# An antibody Fv against a Planktothrix agardhii DUF4351 protein

Target, a DUF4351 domain-containing protein or one domain of it: MTQGRAEGRAEGRAEGRAEGRAEGIEIGQINLIKRQLKRQLGELNQSIEDSLSQLSSEQLSALAEAIFDFSSVGDLSSWLETNCPS

Starting Fv: VH: EVQLVESGAEVKKPGSSVKVSCMASGGTFSRLSISWVRQAPGQGLEWMGGIIISWGVTNYAQKFQGRVTITADASTSTVYMELSSLRSEDTAVYYCARIRFTRPGSIRSGSLDVWGQGTTVTVSS VL: QSALTQPASLSGSPGQSITISCSGSSSNIGGGYAVSWYQQHPGKAPKLIIYDDSKRPSGVSDRLSGSKSGTTASLTISGLQAEDEADYYCSSSQKGFSFVFGGGTKLTVL

Structure prediction before any mutation:
Amino acid sequence: MTQGRAEGRAEGRAEGRAEGRAEGIEIGQINLIKRQLKRQLGELNQSIEDSLSQLSSEQLSALAEAIFDFSSVGDLSSWLETNCPS
Amino acid sequence: EVQLVESGAEVKKPGSSVKVSCMASGGTFSRLSISWVRQAPGQGLEWMGGIIISWGVTNYAQKFQGRVTITADASTSTVYMELSSLRSEDTAVYYCARIRFTRPGSIRSGSLDVWGQGTTVTVSS
Amino acid sequence: QSALTQPASLSGSPGQSITISCSGSSSNIGGGYAVSWYQQHPGKAPKLIIYDDSKRPSGVSDRLSGSKSGTTASLTISGLQAEDEADYYCSSSQKGFSFVFGGGTKLTVL
């Protein structure tokens, strides 16, 4: 009885730490990618900034590979269209 | 299906401006991307510029930079192209066309899959 | 002065095949940018007939096929019919959601 409850709490804390680390990594990826985009392309409008914050970890990884192809905000916006189809 | 309906023919004097409208129906207006392409009499197609409405991003061909402005009005589902400082060589049919991106994750995939009927603009003195 | 070079005119007989060439550069066709082809009958808006180098939109005949090699794209029309008589434009996408067009080819079916 007591050991099962203690194991349940320990597993809950371990899951909470793993979820928090995953969220922190995603936030860090977004911030890093935004800094790189601003250096490369200049200021981004709010609509684009908000869209970047909604990207998944997989999409951010794909964006990190694509960024080397970008010459303007137009290329970023085209890329966003292909990754957010209607 | 998406349809594009353009405004009627215009006759303009040199030095004036023209604003052509392109009303979209079918589909979601905020998700459209629109190019403007013109065709002078007996000539080929010439890309002028475009807009990705989702992001409010425009781009213009170098030849038209400073003379062309493309805008969108979501309340009327209409994209506008305004060309200023008109000259006789601006006499053409002006088309709006939807940009379709067909390769996910690529910026190298655009085509123009839906076209308006064209707007004839005649610039004469 | 067109970024893409096409023959100005071509002709063929009914039932024959014809190929329209479209020569570009490393900044467009040769850079992996999607090629599209447009058919335009007199007085009409252009119509997309080939996209993404070789794909056909719904409703476009399988007599029309596109291909690309290096910096050159090609449109082949087999089994020529009178309705194929039109102007044909190649186009390549470019950076910034922009496009370049060929000068156009007037196809006559005799």

The site covers helical residues from S47 to S51 and from D69 to N83, plus neighbouring loops. Numbering is sequential along each chain. Binder residues are labelled heavy or light, and all others are the target's. Every structure and binding outcome here is a computed estimate, and none has been measured.

Each design makes one change to the template, the best sequence so far.

## Near T82, S72 and E81

Q: How does heavy S109->T affect the thermodynamic favourability of binding?

A: It is predicted to be unaffected. Serine and threonine at this CDR-H3 position both only graze T82, so the added methyl group seems to have little to do.

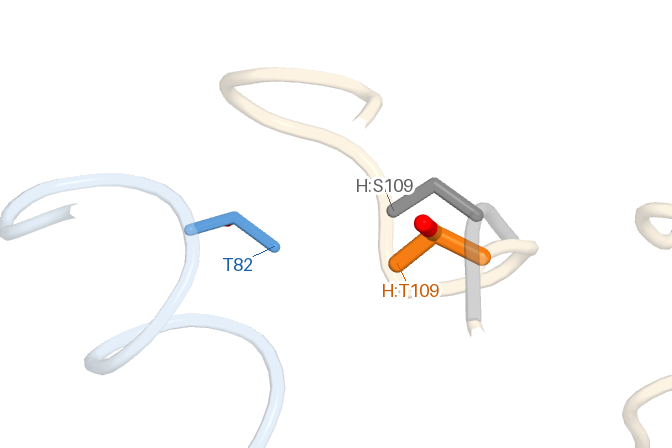
Heavy S109->T beside T82, with the old side chain gray, the new one orange and target residues blue. These views use one predicted model apiece and draw its polar contacts as dashes; only those that persist from model to model count as bonds in the text.

Q: If the binder carried light G96->N, would its binding get stronger?

A: No, modelled binding stays about the same. This CDR-L3 residue keeps its backbone hydrogen bond to D75, and asparagine adds a bond to S72. Heavy S54 loses its backbone bond to S47 and light K95 its packing against D75, perhaps cancelling the gain.

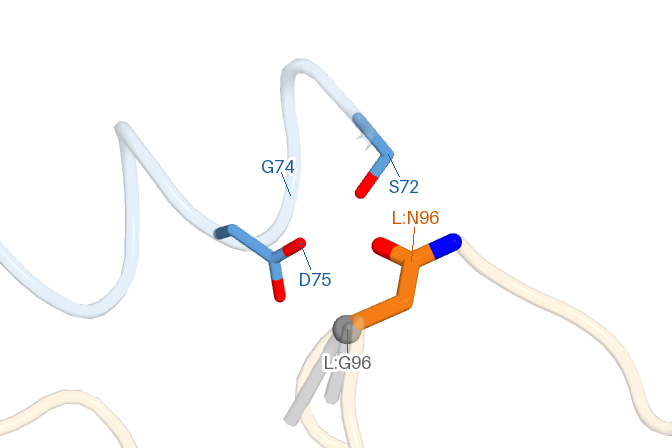
Light G96->N with S72, G74 and D75.

Q: Would ordering heavy S54->L give me a better binder?

A: No, a worse one is predicted. In CDR-H2, leucine keeps the backbone hydrogen bond to S47 but cannot replace serine's bond to E81. A purely hydrophobic side chain probably suits this polar spot poorly.

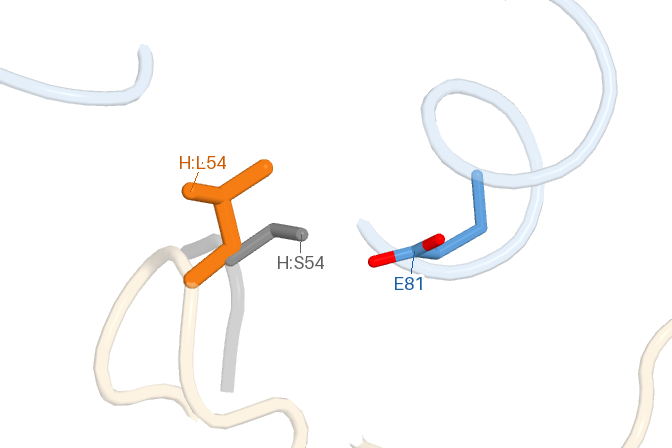
Heavy S54->L beside E81.

## The CDR3 loops

Q: What does light F97->Y do to the favourability of binding?

A: It drops sharply in the prediction. The CDR-L3 phenylalanine rests against G74, where the absence of a side chain lets a ring approach the helix. Tyrosine yields no reliable model of the complex, perhaps because its polar hydroxyl fits badly there.

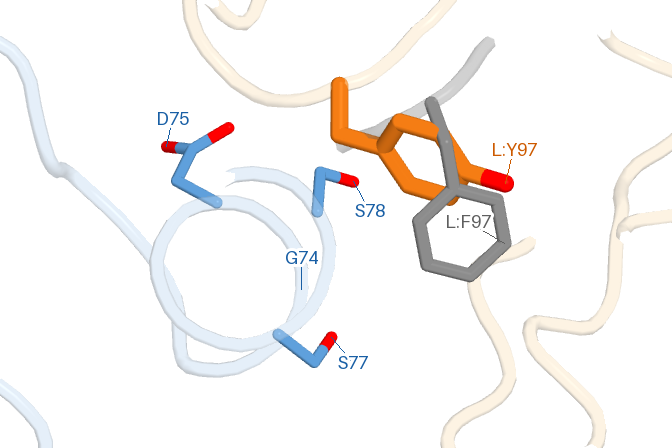
Light F97->Y with G74, D75, S77 and S78.

Q: Would heavy S106->G strengthen binding?

A: No, it is expected to weaken greatly. The CDR-H3 serine only brushes W79 and T82, yet the glycine version cannot be placed with confidence. Such light contacts do not explain the loss, though glycine may make the loop too flexible.

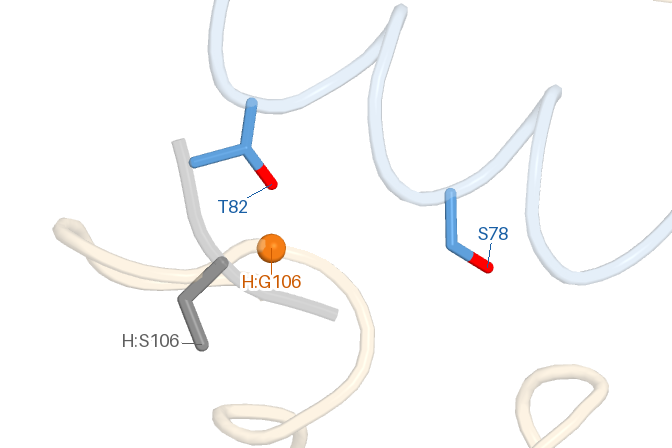
Heavy S106->G with S78 and T82.

Q: Is heavy I107->F worth ordering for a better binder?

A: No, it is computed to be far worse. This CDR-H3 isoleucine nestles among D69, F70, D75 and W79, and no dependable binding arrangement emerges with phenylalanine. Both are hydrophobic, so the ring's size or shape is the likely problem.

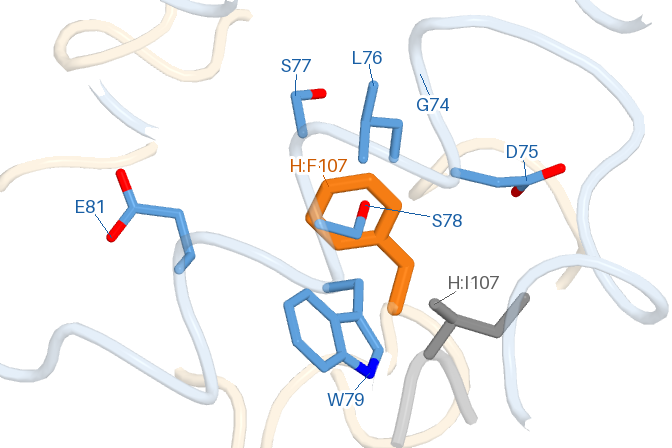
Heavy I107->F laid onto the template's pose, with the target stretch G74 to W79 and E81.

## Around E81

Q: How does the favourability of binding respond to heavy S54->R?

A: It goes up in the prediction. Arginine keeps the backbone bond to S47 and trades the hydrogen bond with E81 for one to the backbone of C84, while heavy R31 loses contact with S86. Leucine also gave up the E81 bond, so arginine's advantage may be a long, charged side chain that finds another polar partner. This design becomes the template.

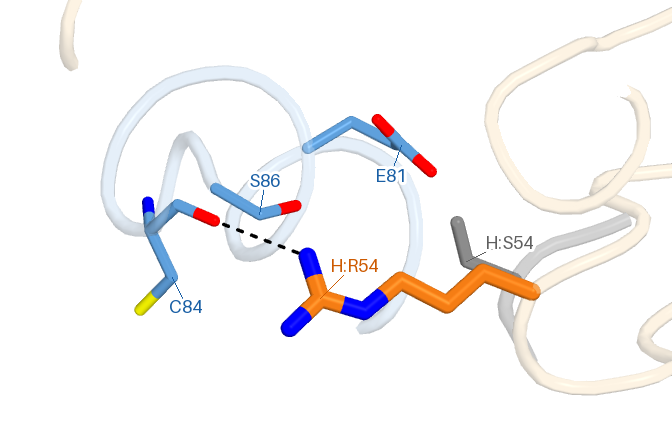
Heavy S54->R with E81, C84 and S86.

Q: If the binder carried heavy F101->V, would it hold the target more tightly?

A: No, predicted binding is much weaker. The CDR-H3 phenylalanine lies across S78, E81 and T82, and valine gives no trustworthy complex. It is probably too short to cover that face of the helix.

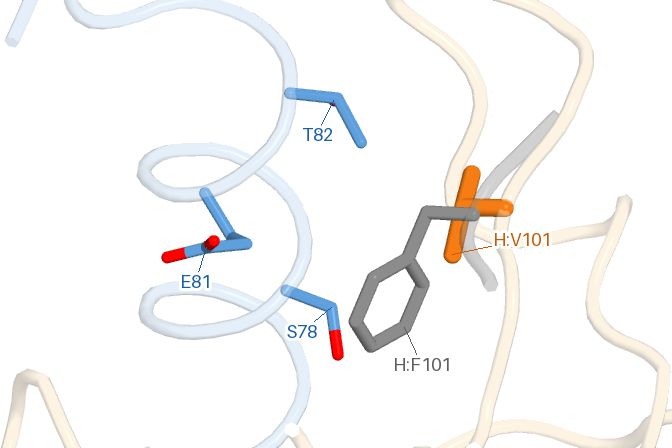
Heavy F101->V with S78, E81 and T82.

Q: Would ordering heavy R31->S get me a better binder?

A: No, an equivalent one is expected. This CDR-H1 position loses its salt bridge to E81, and serine only skims E81 and S86. Heavy R54 forms a salt bridge to E81 instead, which plausibly compensates.

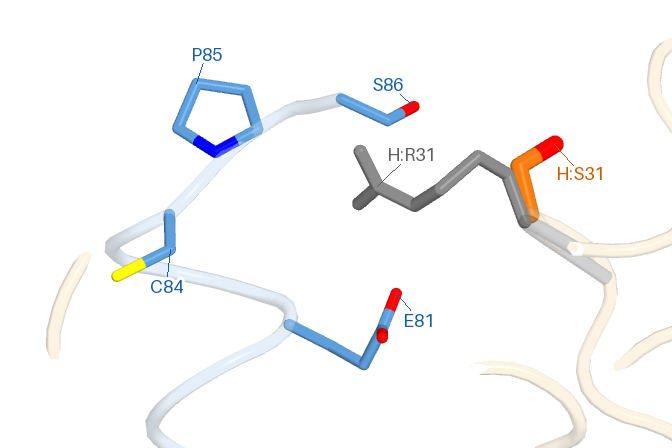
Heavy R31->S with E81, C84, P85 and S86.

## The light chain at G74 and D75

Q: How is the favourability of binding affected by light F97->H?

A: It falls steeply in the model. Close packing against G74 gives way to faint contact with G74, S77 and S78. Heavy I107 gains packing against S78, but heavy G105 loses its backbone bond to T82. Together with tyrosine, this suggests that the spot prefers a nonpolar ring.

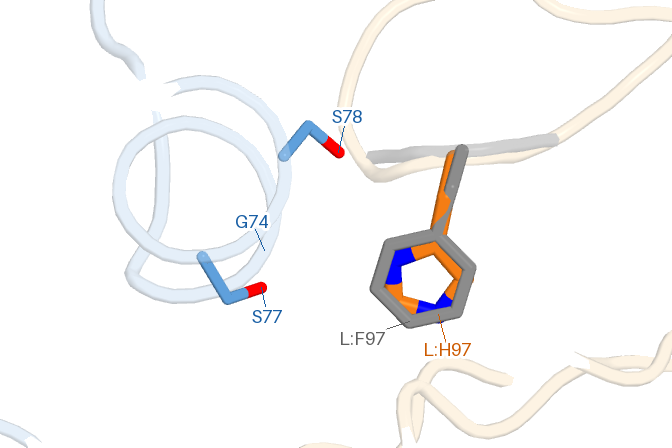
Light F97->H with G74, S77 and S78.

Q: Would binding get stronger with light G96->R?

A: No, it is predicted to weaken severely. Glycine bonds to D75 through its backbone, while arginine leaves the binder's placement uncertain despite that nearby negative charge. Since asparagine is tolerated, arginine's length or charge is a likelier cause than the loss of glycine itself.

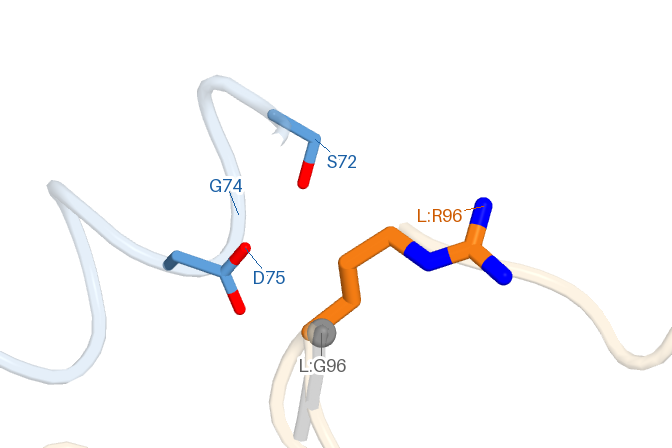
Light G96->R with S72, G74 and D75.

## The heavy loops along the helices

Q: Would I get a better binder by ordering heavy R31->G?

A: No, the prediction is for an equivalent one. Glycine hardly reaches E81, and heavy R54 again takes over the salt bridge. As with serine, the neighbouring arginine appears to cover the loss.

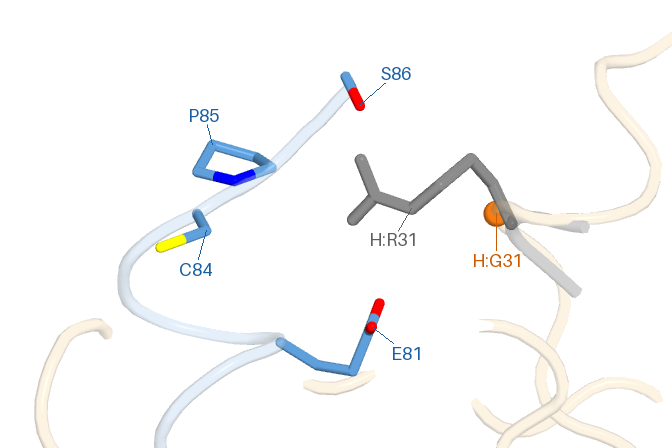
Heavy R31->G with E81, C84, P85 and S86.

Q: What happens to the favourability of binding with heavy S33->H?

A: The computed favourability is essentially unchanged. In CDR-H1, histidine presses against E81, which serine only grazes. Heavy R54 also gains a salt bridge to E81, and heavy I107 packing against S78. The contacts do not explain why these additions bring no benefit.

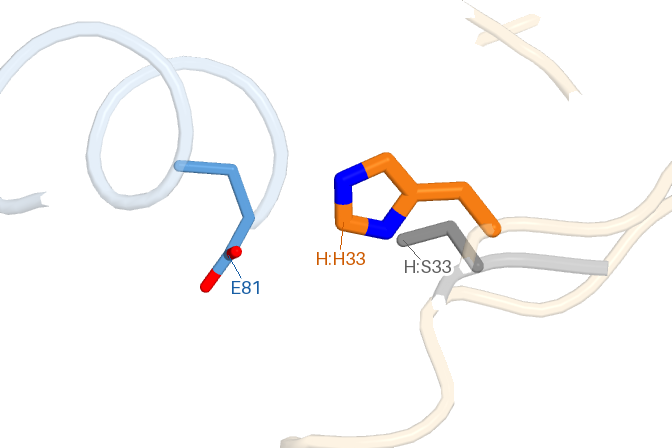
Heavy S33->H beside E81.

Q: If the binder carried heavy R103->Y, would its binding get stronger?

A: No, it is expected to weaken instead. Both residues at this CDR-H3 position make only marginal contact with T82, so contacts offer no explanation. Losing a positive charge opposite an acidic site might matter.

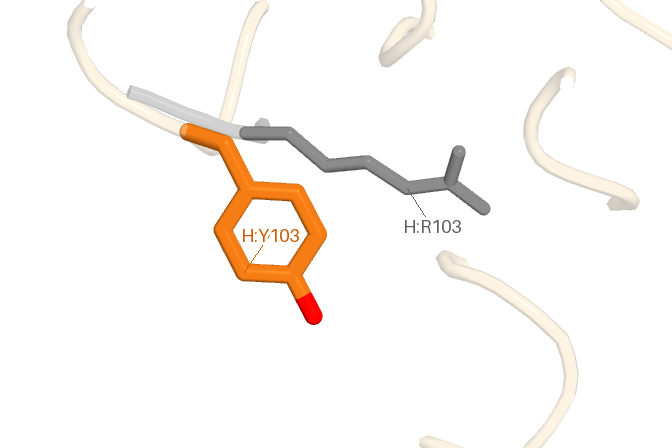
Heavy R103->Y, with no target residue close enough to be drawn.

Q: Would ordering heavy G105->A give me a better binder than I have now?

A: No, it is modelled as equivalent. The backbone hydrogen bond from this CDR-H3 position moves from T82 to N83. The loop apparently accommodates a methyl group by swapping partners.

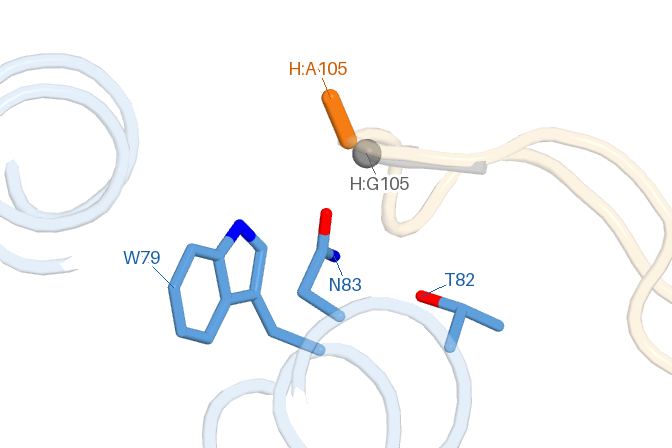
Heavy G105->A with W79, T82 and N83.

Q: How does heavy W55->Y affect the favourability of binding?

A: It is predicted to go up. Tyrosine at this CDR-H2 position keeps tryptophan's backbone bond to N45 and its packing against S47, I48, S51, S77, L80 and E81. It adds a hydrogen bond to S51, and heavy G105 gains a backbone bond to W79. A ring with a hydroxyl seems to suit this mix of hydrophobic residues and serines. This design becomes the template.

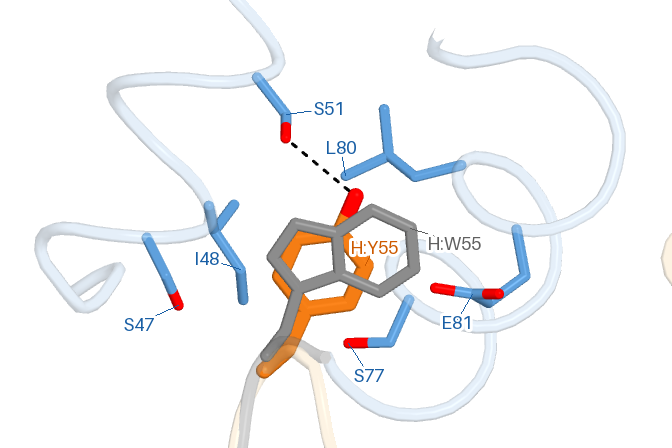
Heavy W55->Y with S47, I48, S51, S77, L80 and E81.

## The whole interface

The best design carries heavy S54->R and heavy W55->Y and is predicted to bind far better than the starting Fv. In its confidently modelled interface, heavy R54 now hydrogen-bonds to S51, as does heavy Y55.

Final Fv: VH: EVQLVESGAEVKKPGSSVKVSCMASGGTFSRLSISWVRQAPGQGLEWMGGIIIRYGVTNYAQKFQGRVTITADASTSTVYMELSSLRSEDTAVYYCARIRFTRPGSIRSGSLDVWGQGTTVTVSS VL: QSALTQPASLSGSPGQSITISCSGSSSNIGGGYAVSWYQQHPGKAPKLIIYDDSKRPSGVSDRLSGSKSGTTASLTISGLQAEDEADYYCSSSQKGFSFVFGGGTKLTVL

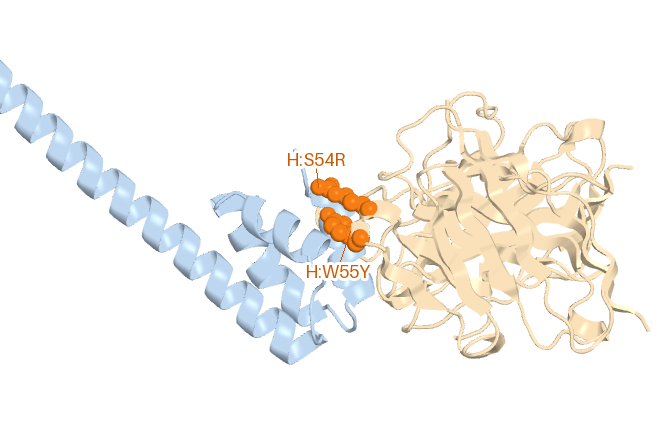
The final complex, with the target pale blue, the binder pale orange and the changed side chains as orange spheres.

The predictions favor shape-matched side chains along the target's helices: tyrosine at heavy 55 between S51 and L80, phenylalanine at heavy 101 across S78, E81 and T82, isoleucine at heavy 107 beside F70 and W79, and phenylalanine at light 97 over G74. Heavy I52 and V57 pack near S77, and heavy R108 and light K95 form salt bridges with D69, though these positions are untested.

They also favor arginine at heavy 54 and an arginine within reach of E81. With heavy R54 present, heavy 31 can be small. Heavy T109, H33 and A105 and light N96 are each tolerated without a clear gain.

The changes predicted to harm binding most are a more polar ring at light 97, arginine at light 96, valine at heavy 101, glycine at heavy 106 and phenylalanine at heavy 107. Leucine at heavy 54 and tyrosine at heavy 103 carry smaller predicted costs and are also best avoided.